# Editing a minibinder against a Thermomonas DUF2384 domain-containing protein

Target, the DUF2384 domain-containing protein from Thermomonas: MQTLADAIFQMNLARRAHEKASHEVWLCLLATCPEVRAVLDEWAMPEQKAARWFCDPHFDGGAKSAAELFQEGRASEVMMRIGQIAHGIY

Starting minibinder: GVELNQKFTSPKFIRLFLAIFRIIKYLKKKYPFDFDPRGFAKDFIKLLKKEAKKRNIEIIKEETVENPDGSITINLIFRSGDSEFTNTLRLSQ

Here is the predicted structure of the unmutated complex.
């Protein structure tokens, strides 16, 4: 049976691995789409947080990430959400 | 209210797209309770044209339609190279 301490340790390892992978995805996005850096200005946030948000599944009912939508040519849907969050405009 | 529909496939329009949200936020402060869709539309087009010119983005269509219900629809199409960005803004009381 796993202890709470062991479970927390494993959770933290997974979080760090996900953060690293998310940053790598963000770098790939920047390499193909430099304009996406504008999100950092709009949200005034650290790059690592933006990278994480782009990789977390905030779209399609929790099934897809912003990064996946960019790959699929659906960048305008992502930017709509970013603008709404930043400015409270529907 | 204000309804916004936009479509683009090229990321080169991201900064213009974000400028539209800033313009709408600004104009909503200018017209907080006595919503004037004609004034809003005029200001929106003026400010958005400035943003497009700043970024060397061409406007290839500009259409303002006053609908039978009193709402105003603004259709703008922007071009940069081979890519297009369409923006539809609907203003209603």
């Amino acid at each position: 049976m796993q202890t709470l301490a062991d479970a927390i340790f494993q959770m933290n390892l997974a979080r760090r691995a996900h953060e690293k992978a998310s940053h790598e995805v963000w770098l790939c996005l920047l390499a193909t789409c430099p304009e996406v850096r504008a999100v950092l200005d709009e949200w005034a946030m650290p790059e690592q947080k933006a990278a994480r948000w782009f990789c977390d599944p905030h779209f399609d009912g929790g099934a897809k990430s912003a990064a996946e939508l960019f790959q699929e040519g659906r960048a305008s849907e992502v930017m709509m959400r970013i603008g709404q969050i930043a400015h409270g405009i529907y | 209210g204000v309804e916004l529909n936009q479509k683009f496939t090229s990321p080169k329009f991201i900064r213009l797209f974000l400028a539209i949200f800033r313009i709408i936020k600004y104009l909503k402060k200018k017209y907080p309770f006595d919503f004037d869709p004609r004034g809003f539309a005029k200001d929106f087009i003026k400010l958005l044209k400035k943003e497009a010119k700043k970024r060397n983005i061409e406007i290839i269509k500009e259409e303002t339609v006053e609908n039978p219900d009193g709402s105003i629809t603004i259709n703008l199409i922007f071009r940069s190279g081979d890519s297009e960005f369409t923006n539809t803004l609907r203003l209603s009381q």

All structures and binding effects described here were computed, and none was measured.

## The binder's first strand, loop and helix

The first design changed lysine 28 to arginine in the binder's first helix, and computed binding stayed about level. The starting design had no reliable placement on the target, and Arg28 only grazed target Gly88 and Ile89. The starting sequence remained the template, the best design so far and the one on which the next edits were made.

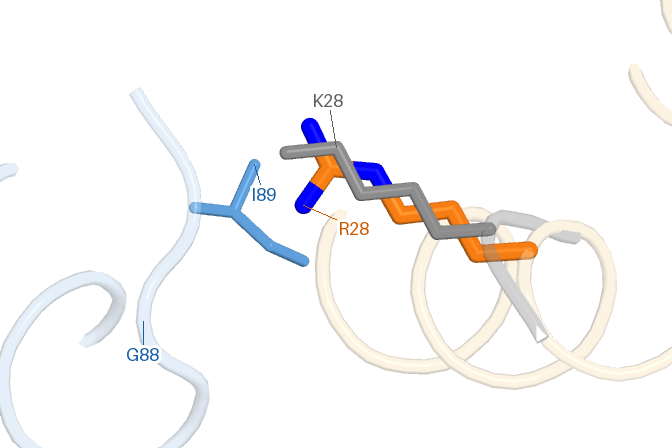
Lysine 28 to arginine near target Gly88 and Ile89, with the old side chain gray, the new one orange and target residues blue. Dashes in these pictures mark polar contacts in a single prediction; some don't hold up in repeat predictions, and the text doesn't count them.

Lysine 7 to leucine, phenylalanine 8 to leucine and lysine 12 to alanine together came out behind in the prediction. The edits spanned the first strand, the following loop and the helix. Neither this design nor the template docked convincingly, so contacts could not explain the difference.

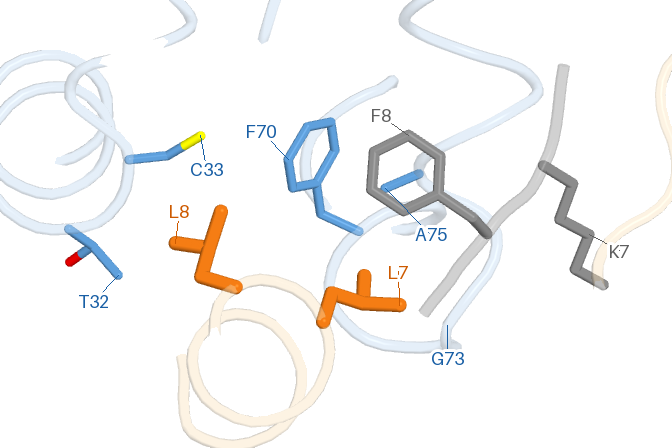
Phenylalanine 8 and lysine 7, each to leucine, with the old binder laid onto the new pose near target Thr32, Cys33, Phe70, Gly73 and Ala75.

Isoleucine 14 to leucine, in the helix, was computed to be unfavorable. The edit kept the side chain's size and hydrophobicity but moved its branch point. With no trustworthy pose, the reason stayed unclear.

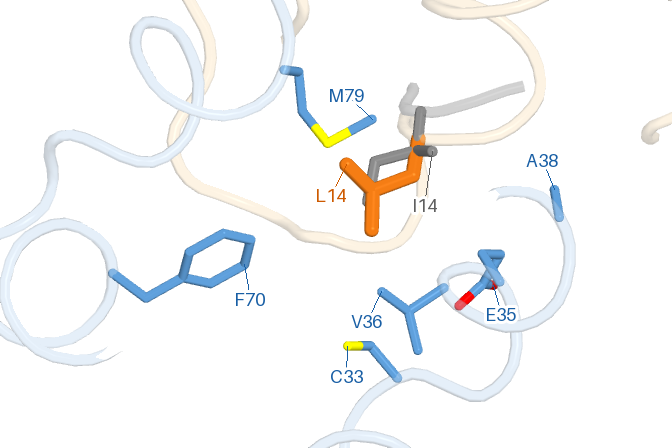
Isoleucine 14 to leucine, with target Cys33, Glu35, Val36, Ala38, Phe70 and Met79.

Phenylalanine 8 to alanine, made alone, was predicted to be harmful. Again there was no dependable pose, but the result suggested that this loop position needed more than a methyl group.

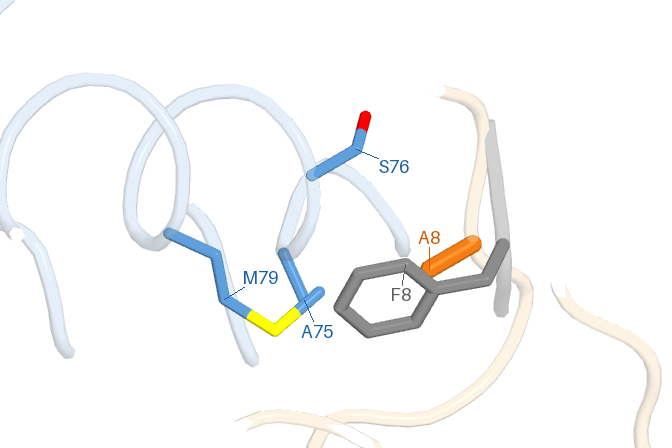
Phenylalanine 8 to alanine, with target Ala75, Ser76 and Met79.

With glutamate 3 to glutamine, glutamine 6 to methionine and proline 11 to histidine, the modelled interface improved. The binder now had a definite placement. In the helix, His11 rested against target Cys33 and Phe70. In the strand, Met6 brushed target Met80, while Gln3 made no lasting contact. More packing against hydrophobic target residues was a plausible cause, though no single edit could be credited. This design became the template.

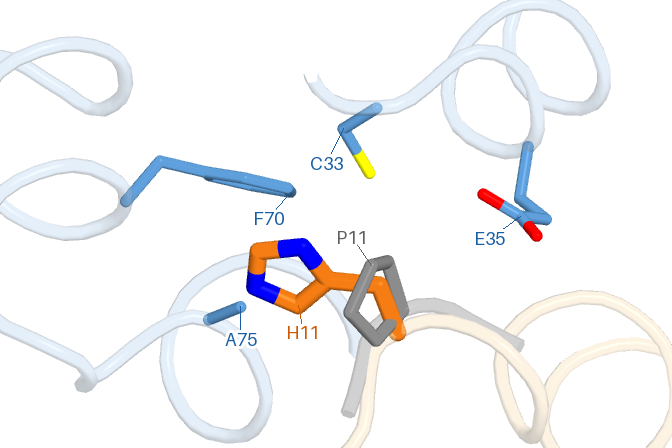
Proline 11 to histidine, with target Cys33, Glu35, Phe70 and Ala75.

## The surface around target Met79 and Phe70

Lysine 7 to leucine, phenylalanine 8 to asparagine and phenylalanine 17 to methionine sent computed binding sharply down. In the template, Lys7 had only skimmed target Ser76, but Phe8 had lain on target Ala75, Ser76 and Met79, and Phe17 on target Met79 and Met80. The new design had no reliable pose. Putting a small polar amide where a ring had covered a largely nonpolar patch was a likely cause, although the edits were not separated.

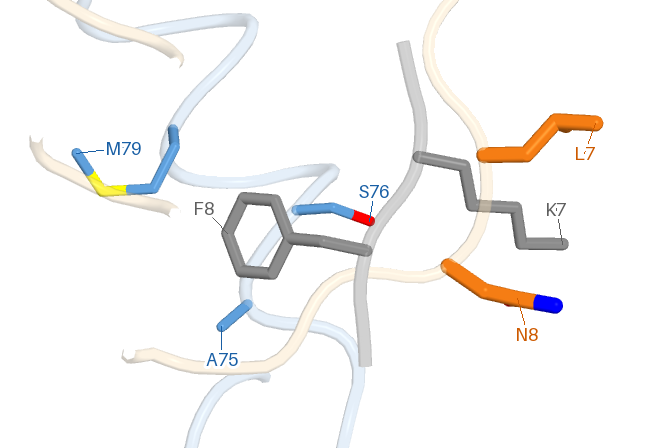
Phenylalanine 8 to asparagine and lysine 7 to leucine, laid onto the template's pose beside target Ala75, Ser76 and Met79.

Phenylalanine 17 to alanine, paired with proline 32 to lysine, came out ahead in the prediction. Ala17 kept the contact with target Met79 and gave up Met80, while binder loop position 32 stayed clear of the target throughout.

The surrounding contacts shifted. Binder Leu4, Met6 and Thr9 gained packing on target Ile89, Met79 and Gly73, respectively. Binder Phe21 left target Met80 and Gln84, and binder Lys25 no longer packed on target His87. Removing a bulky ring may have let the strand and loop settle closer, but Lys32 could also have contributed. Both edits entered the template.

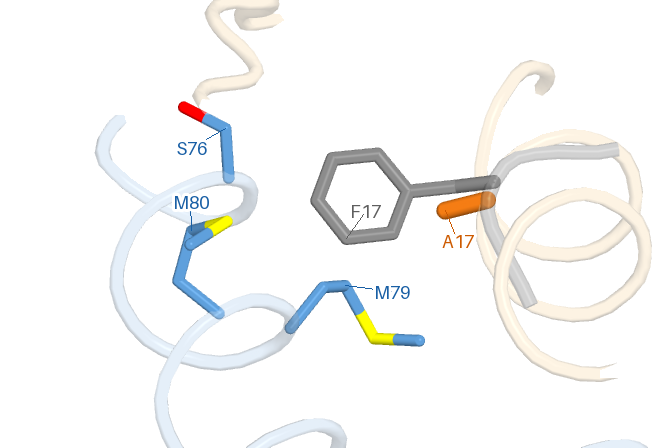
Phenylalanine 17 to alanine, with target Ser76, Met79 and Met80.

Reverting histidine 11 to proline was predicted to be harmless. Pro11 still touched target Cys33 but lost Phe70, and binder Phe8 gained a backbone-to-backbone hydrogen bond with target Ser76. These changes may have offset each other. Histidine thus appeared dispensable in this setting, though the template kept it.

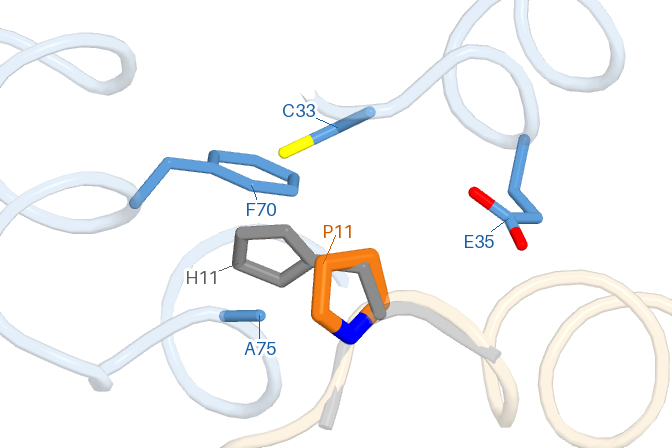
Histidine 11 to proline, with target Cys33, Glu35, Phe70 and Ala75.

The modelled interface deteriorated badly with leucine 4 to arginine and alanine 17 to valine. Leu4 had packed on target Met80 and Ile89, with its backbone hydrogen-bonded to that of target Tyr90, and Ala17 had sat on target Met79. No credible pose remained. Arginine brought charge to a hydrophobic contact, and valine added a branched side chain less suited to a helix. Either could have been responsible.

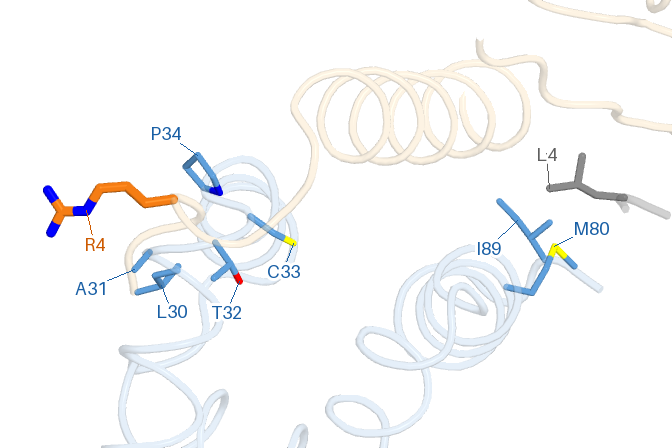
Leucine 4 to arginine, laid onto the template's pose, with target Leu30, Ala31, Thr32, Cys33, Pro34, Met80 and Ile89.

Threonine 9 to aspartate with alanine 17 to proline was computed to be unfavorable. Asp9 lost the loop's contact with target Gly73, whereas Pro17 still met target Met79. Proline lacks the backbone NH that a helix uses for hydrogen bonding, so strain in the helix may have added to the lost contact.

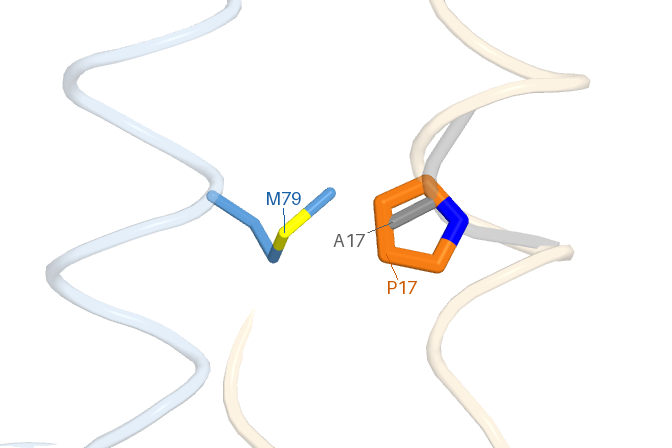
Alanine 17 to proline, with target Met79.

## The binder's helix along target Glu42 and His87

A design combining phenylalanine 8 to tyrosine, arginine 22 to alanine and lysine 25 to isoleucine fell far behind in the prediction. Phe8 had covered target Ala75, Ser76 and Met79 and hydrogen-bonded to Ser76 through its backbone. Arg22 had formed a salt bridge with target Glu42, and Lys25 had only grazed target His87. The binder no longer docked convincingly. Alanine could not pair with the glutamate, and tyrosine's hydroxyl may have fitted poorly in the loop's site, but their shares were unknown.

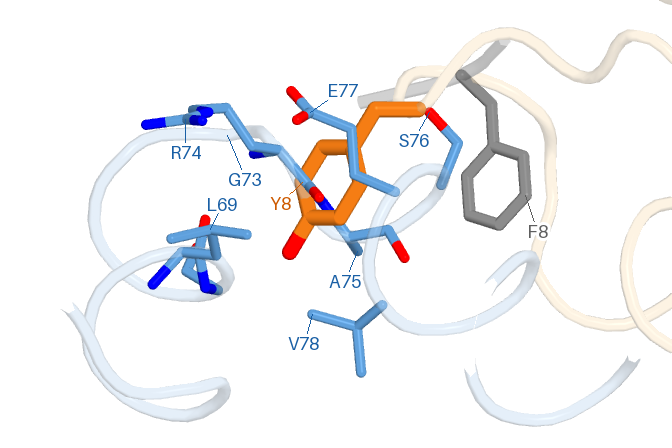
Phenylalanine 8 to tyrosine, laid onto the template's pose, with target Leu69, Phe70 and Gly73 through Val78.

Leucine 4 to valine, histidine 11 to methionine and phenylalanine 21 to threonine were together predicted to be very harmful. Leu4 had covered target Met80 and Ile89, His11 had met target Cys33 and Phe70, and Phe21 had spanned target Met79, Gly83, His87 and Ile89. The pose became unreliable. Glycine leaves room on a helix surface that a ring can fill, and threonine was probably too small to do so. The shorter Val4 may have compounded the loss.

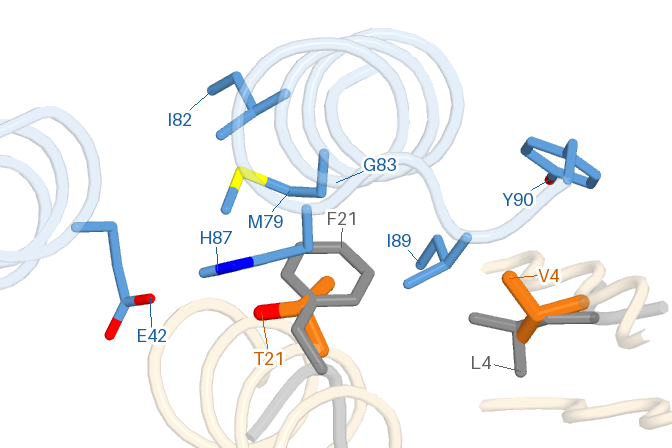
Phenylalanine 21 to threonine and leucine 4 to valine, with target Glu42, Met79, Ile82, Gly83, His87, Ile89 and Tyr90.

Computed binding dropped steeply with leucine 18 to lysine and phenylalanine 21 to histidine. Leu18 had packed on target Ala38, Glu42 and Met79, one helical turn from Phe21, and the new design had no dependable placement. Both edits made the helix's contact face more polar. Any attraction between Lys18 and target Glu42 apparently failed to make up for that.

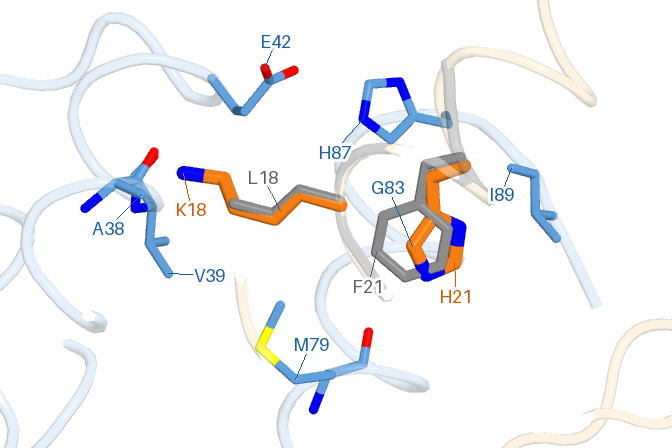
Leucine 18 to lysine and phenylalanine 21 to histidine, laid onto the template's pose, with target Ala38, Val39, Glu42, Met79, Gly83, His87 and Ile89.

Lysine 28 to arginine, tried again on the current template, was predicted to be helpful. Lys28 had just brushed target Gly88, whereas Arg28 hydrogen-bonded to the backbone of target His87 and Gly88. Arginine's guanidinium group reaches farther and offers several donors, which suits the exposed carbonyls where a helix ends. The same edit had made little difference at the start, perhaps because it needed a binder already well seated. Arg28 joined the template.

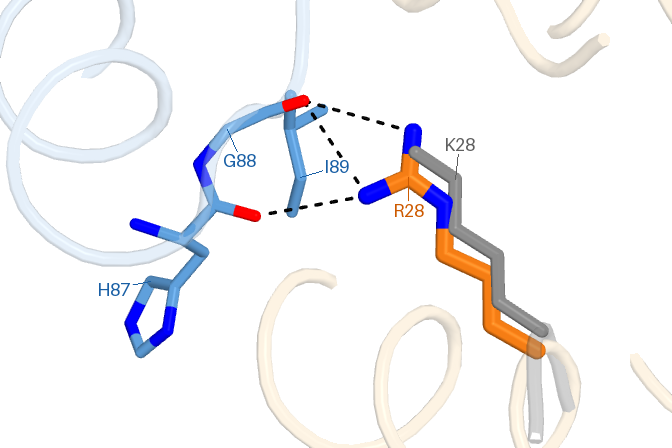
Lysine 28 to arginine, with target His87, Gly88 and Ile89.

## The contacts near target Ser76 and Ala38

Phenylalanine 8 to threonine, on its own, was computed to be strongly unfavorable. Thr8 still touched target Ser76 and Met79 and even added a backbone-to-backbone hydrogen bond with Ser76, but it lost target Ala75.

The effects spread beyond the loop. Binder Met6 left target Met79, binder Ile14 left target Phe70, and binder His11 lost its hydrogen bond to the Phe70 backbone. New packing of binder Phe21 on target Met80 and binder Lys25 on target His87 did not compensate. The ring at position 8 therefore seemed to hold its neighbors in place as well as making its own contacts.

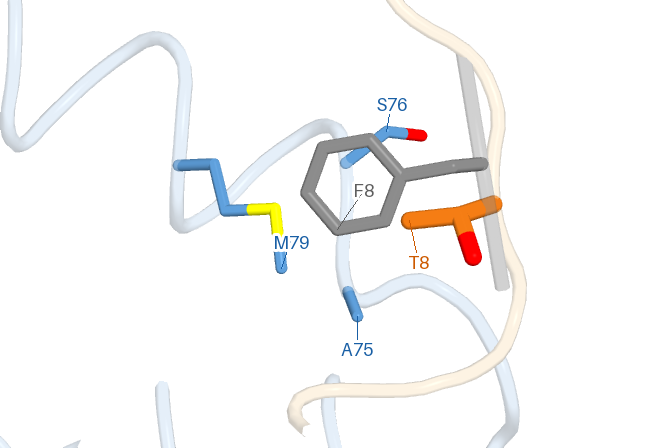
Phenylalanine 8 to threonine, with target Ala75, Ser76 and Met79.

The modelled interface deteriorated with leucine 18 to glutamate. Leu18 had packed on target Ala38, Val39, Glu42 and Met79. Glu18 lost Val39 and Met79 and placed its negative charge beside Glu42, and binder Arg22 lost both its packing and its salt bridge with that target glutamate. Reduced hydrophobic contact and charge repulsion probably both mattered.

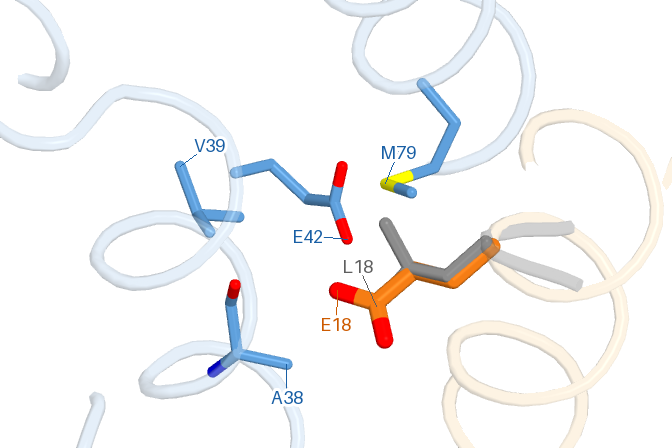
Leucine 18 to glutamate, with target Ala38, Val39, Glu42 and Met79.

Lysine 7 to valine left computed binding essentially unchanged, and the template kept its lysine. Both side chains made only glancing contact with target Ser76. This tolerance suggested that the earlier designs carrying Leu7 had suffered mainly from their other edits.

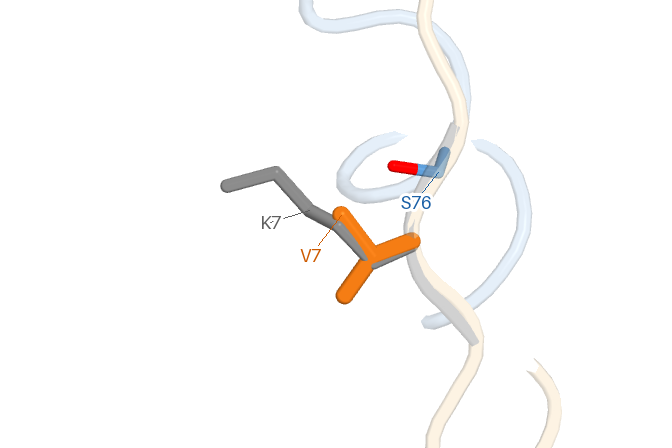
Lysine 7 to valine, with target Ser76.

Histidine 11 to lysine with leucine 18 to lysine came out far behind in the prediction. His11 had packed on target Cys33 and Phe70 and hydrogen-bonded to the Phe70 backbone, while Leu18 had reached across target Ala38, Val39, Glu42 and Met79. No reliable pose survived. Lys18 was the likelier cause, since position 11 had tolerated proline and charge at position 18 had fared poorly before, but it was never tested alone.

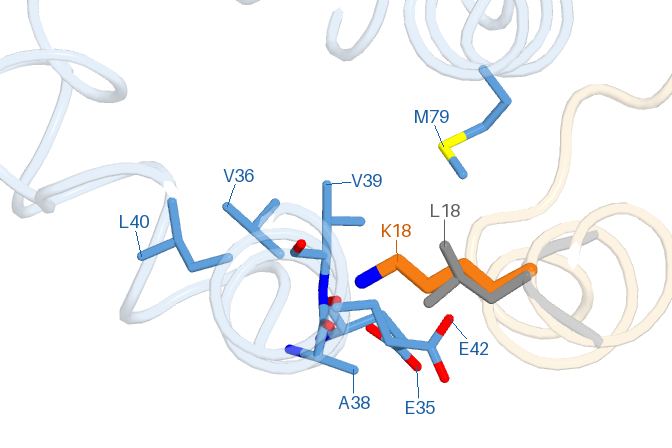
Leucine 18 to lysine, laid onto the template's pose, with target Glu35, Val36, Ala38, Val39, Leu40, Glu42 and Met79.

Leucine 18 to methionine with arginine 28 to phenylalanine drove computed binding a long way down. Met18 kept target Val39, Glu42 and Met79 but lost Ala38. Phe28, whose ring has no hydrogen-bond donor, lost the bonds to target His87 and Gly88 and made no steady contact. Binder Arg15 also left target Ala38, and binder Arg22 stopped packing on target Glu42. Both edited sites appeared to have loosened, so neither edit could take all the blame.

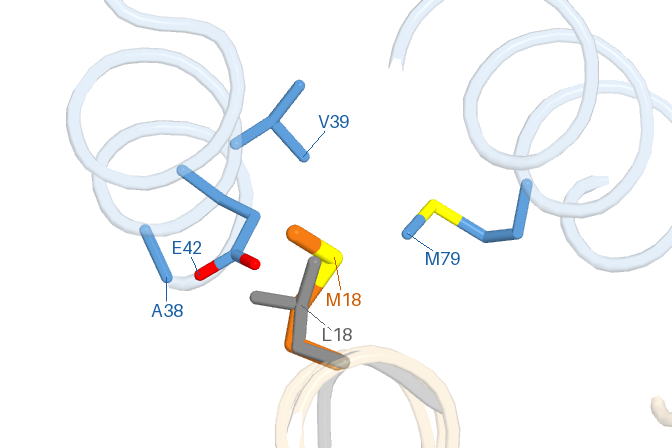
Leucine 18 to methionine, with target Ala38, Val39, Glu42 and Met79.

## What this target wanted from a binder

The best design overall was the template that gained Arg28. It also carried Gln3, Met6, His11, Ala17 and Lys32, came out far ahead of the start in the prediction, and had a confidently modelled interface.

Its sequence: GVQLNMKFTSHKFIRLALAIFRIIKYLRKKYKFDFDPRGFAKDFIKLLKKEAKKRNIEIIKEETVENPDGSITINLIFRSGDSEFTNTLRLSQ

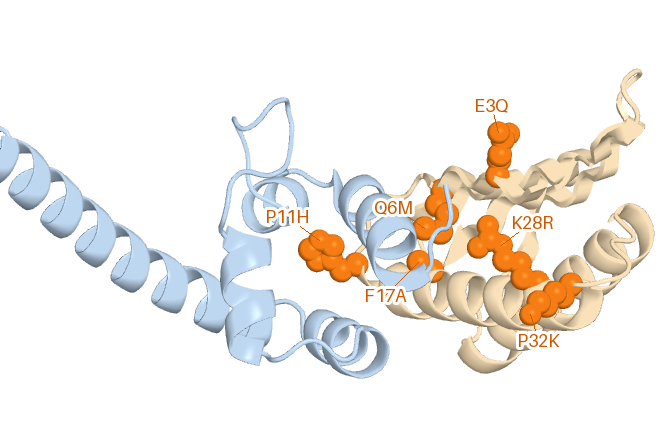
The final complex, with the target pale blue, the binder pale orange and side chains that differ from the start as orange spheres.

The predictions favored a hydrophobic face centered on target Met79. Binder Phe8 supplied a ring over target Ala75 and Ser76, Leu18 a branched nonpolar side chain against target Ala38 and Val39, and Phe21 a ring over target Gly83, His87 and Ile89. Between them, a small alanine suited binder position 17. Binder Leu4, Met6, Ile14 and Ile24 extended this face over target Met80, Phe70 and Ile89. The evidence was most direct at positions 8 and 18, where single edits were tested on a well-placed binder.

Around that face, the predictions favored arginine at binder position 28 to bond with the backbone of target His87 and Gly88, and they kept Arg22 paired with target Glu42. Binder positions 7 and 11 allowed some variation. The predictions argued against shrinking Phe8 or placing charge at position 18. Less directly, from combined edits, they also argued against charge at position 4, polar replacements for Phe21, proline or valine at position 17, and removing either of those arginines.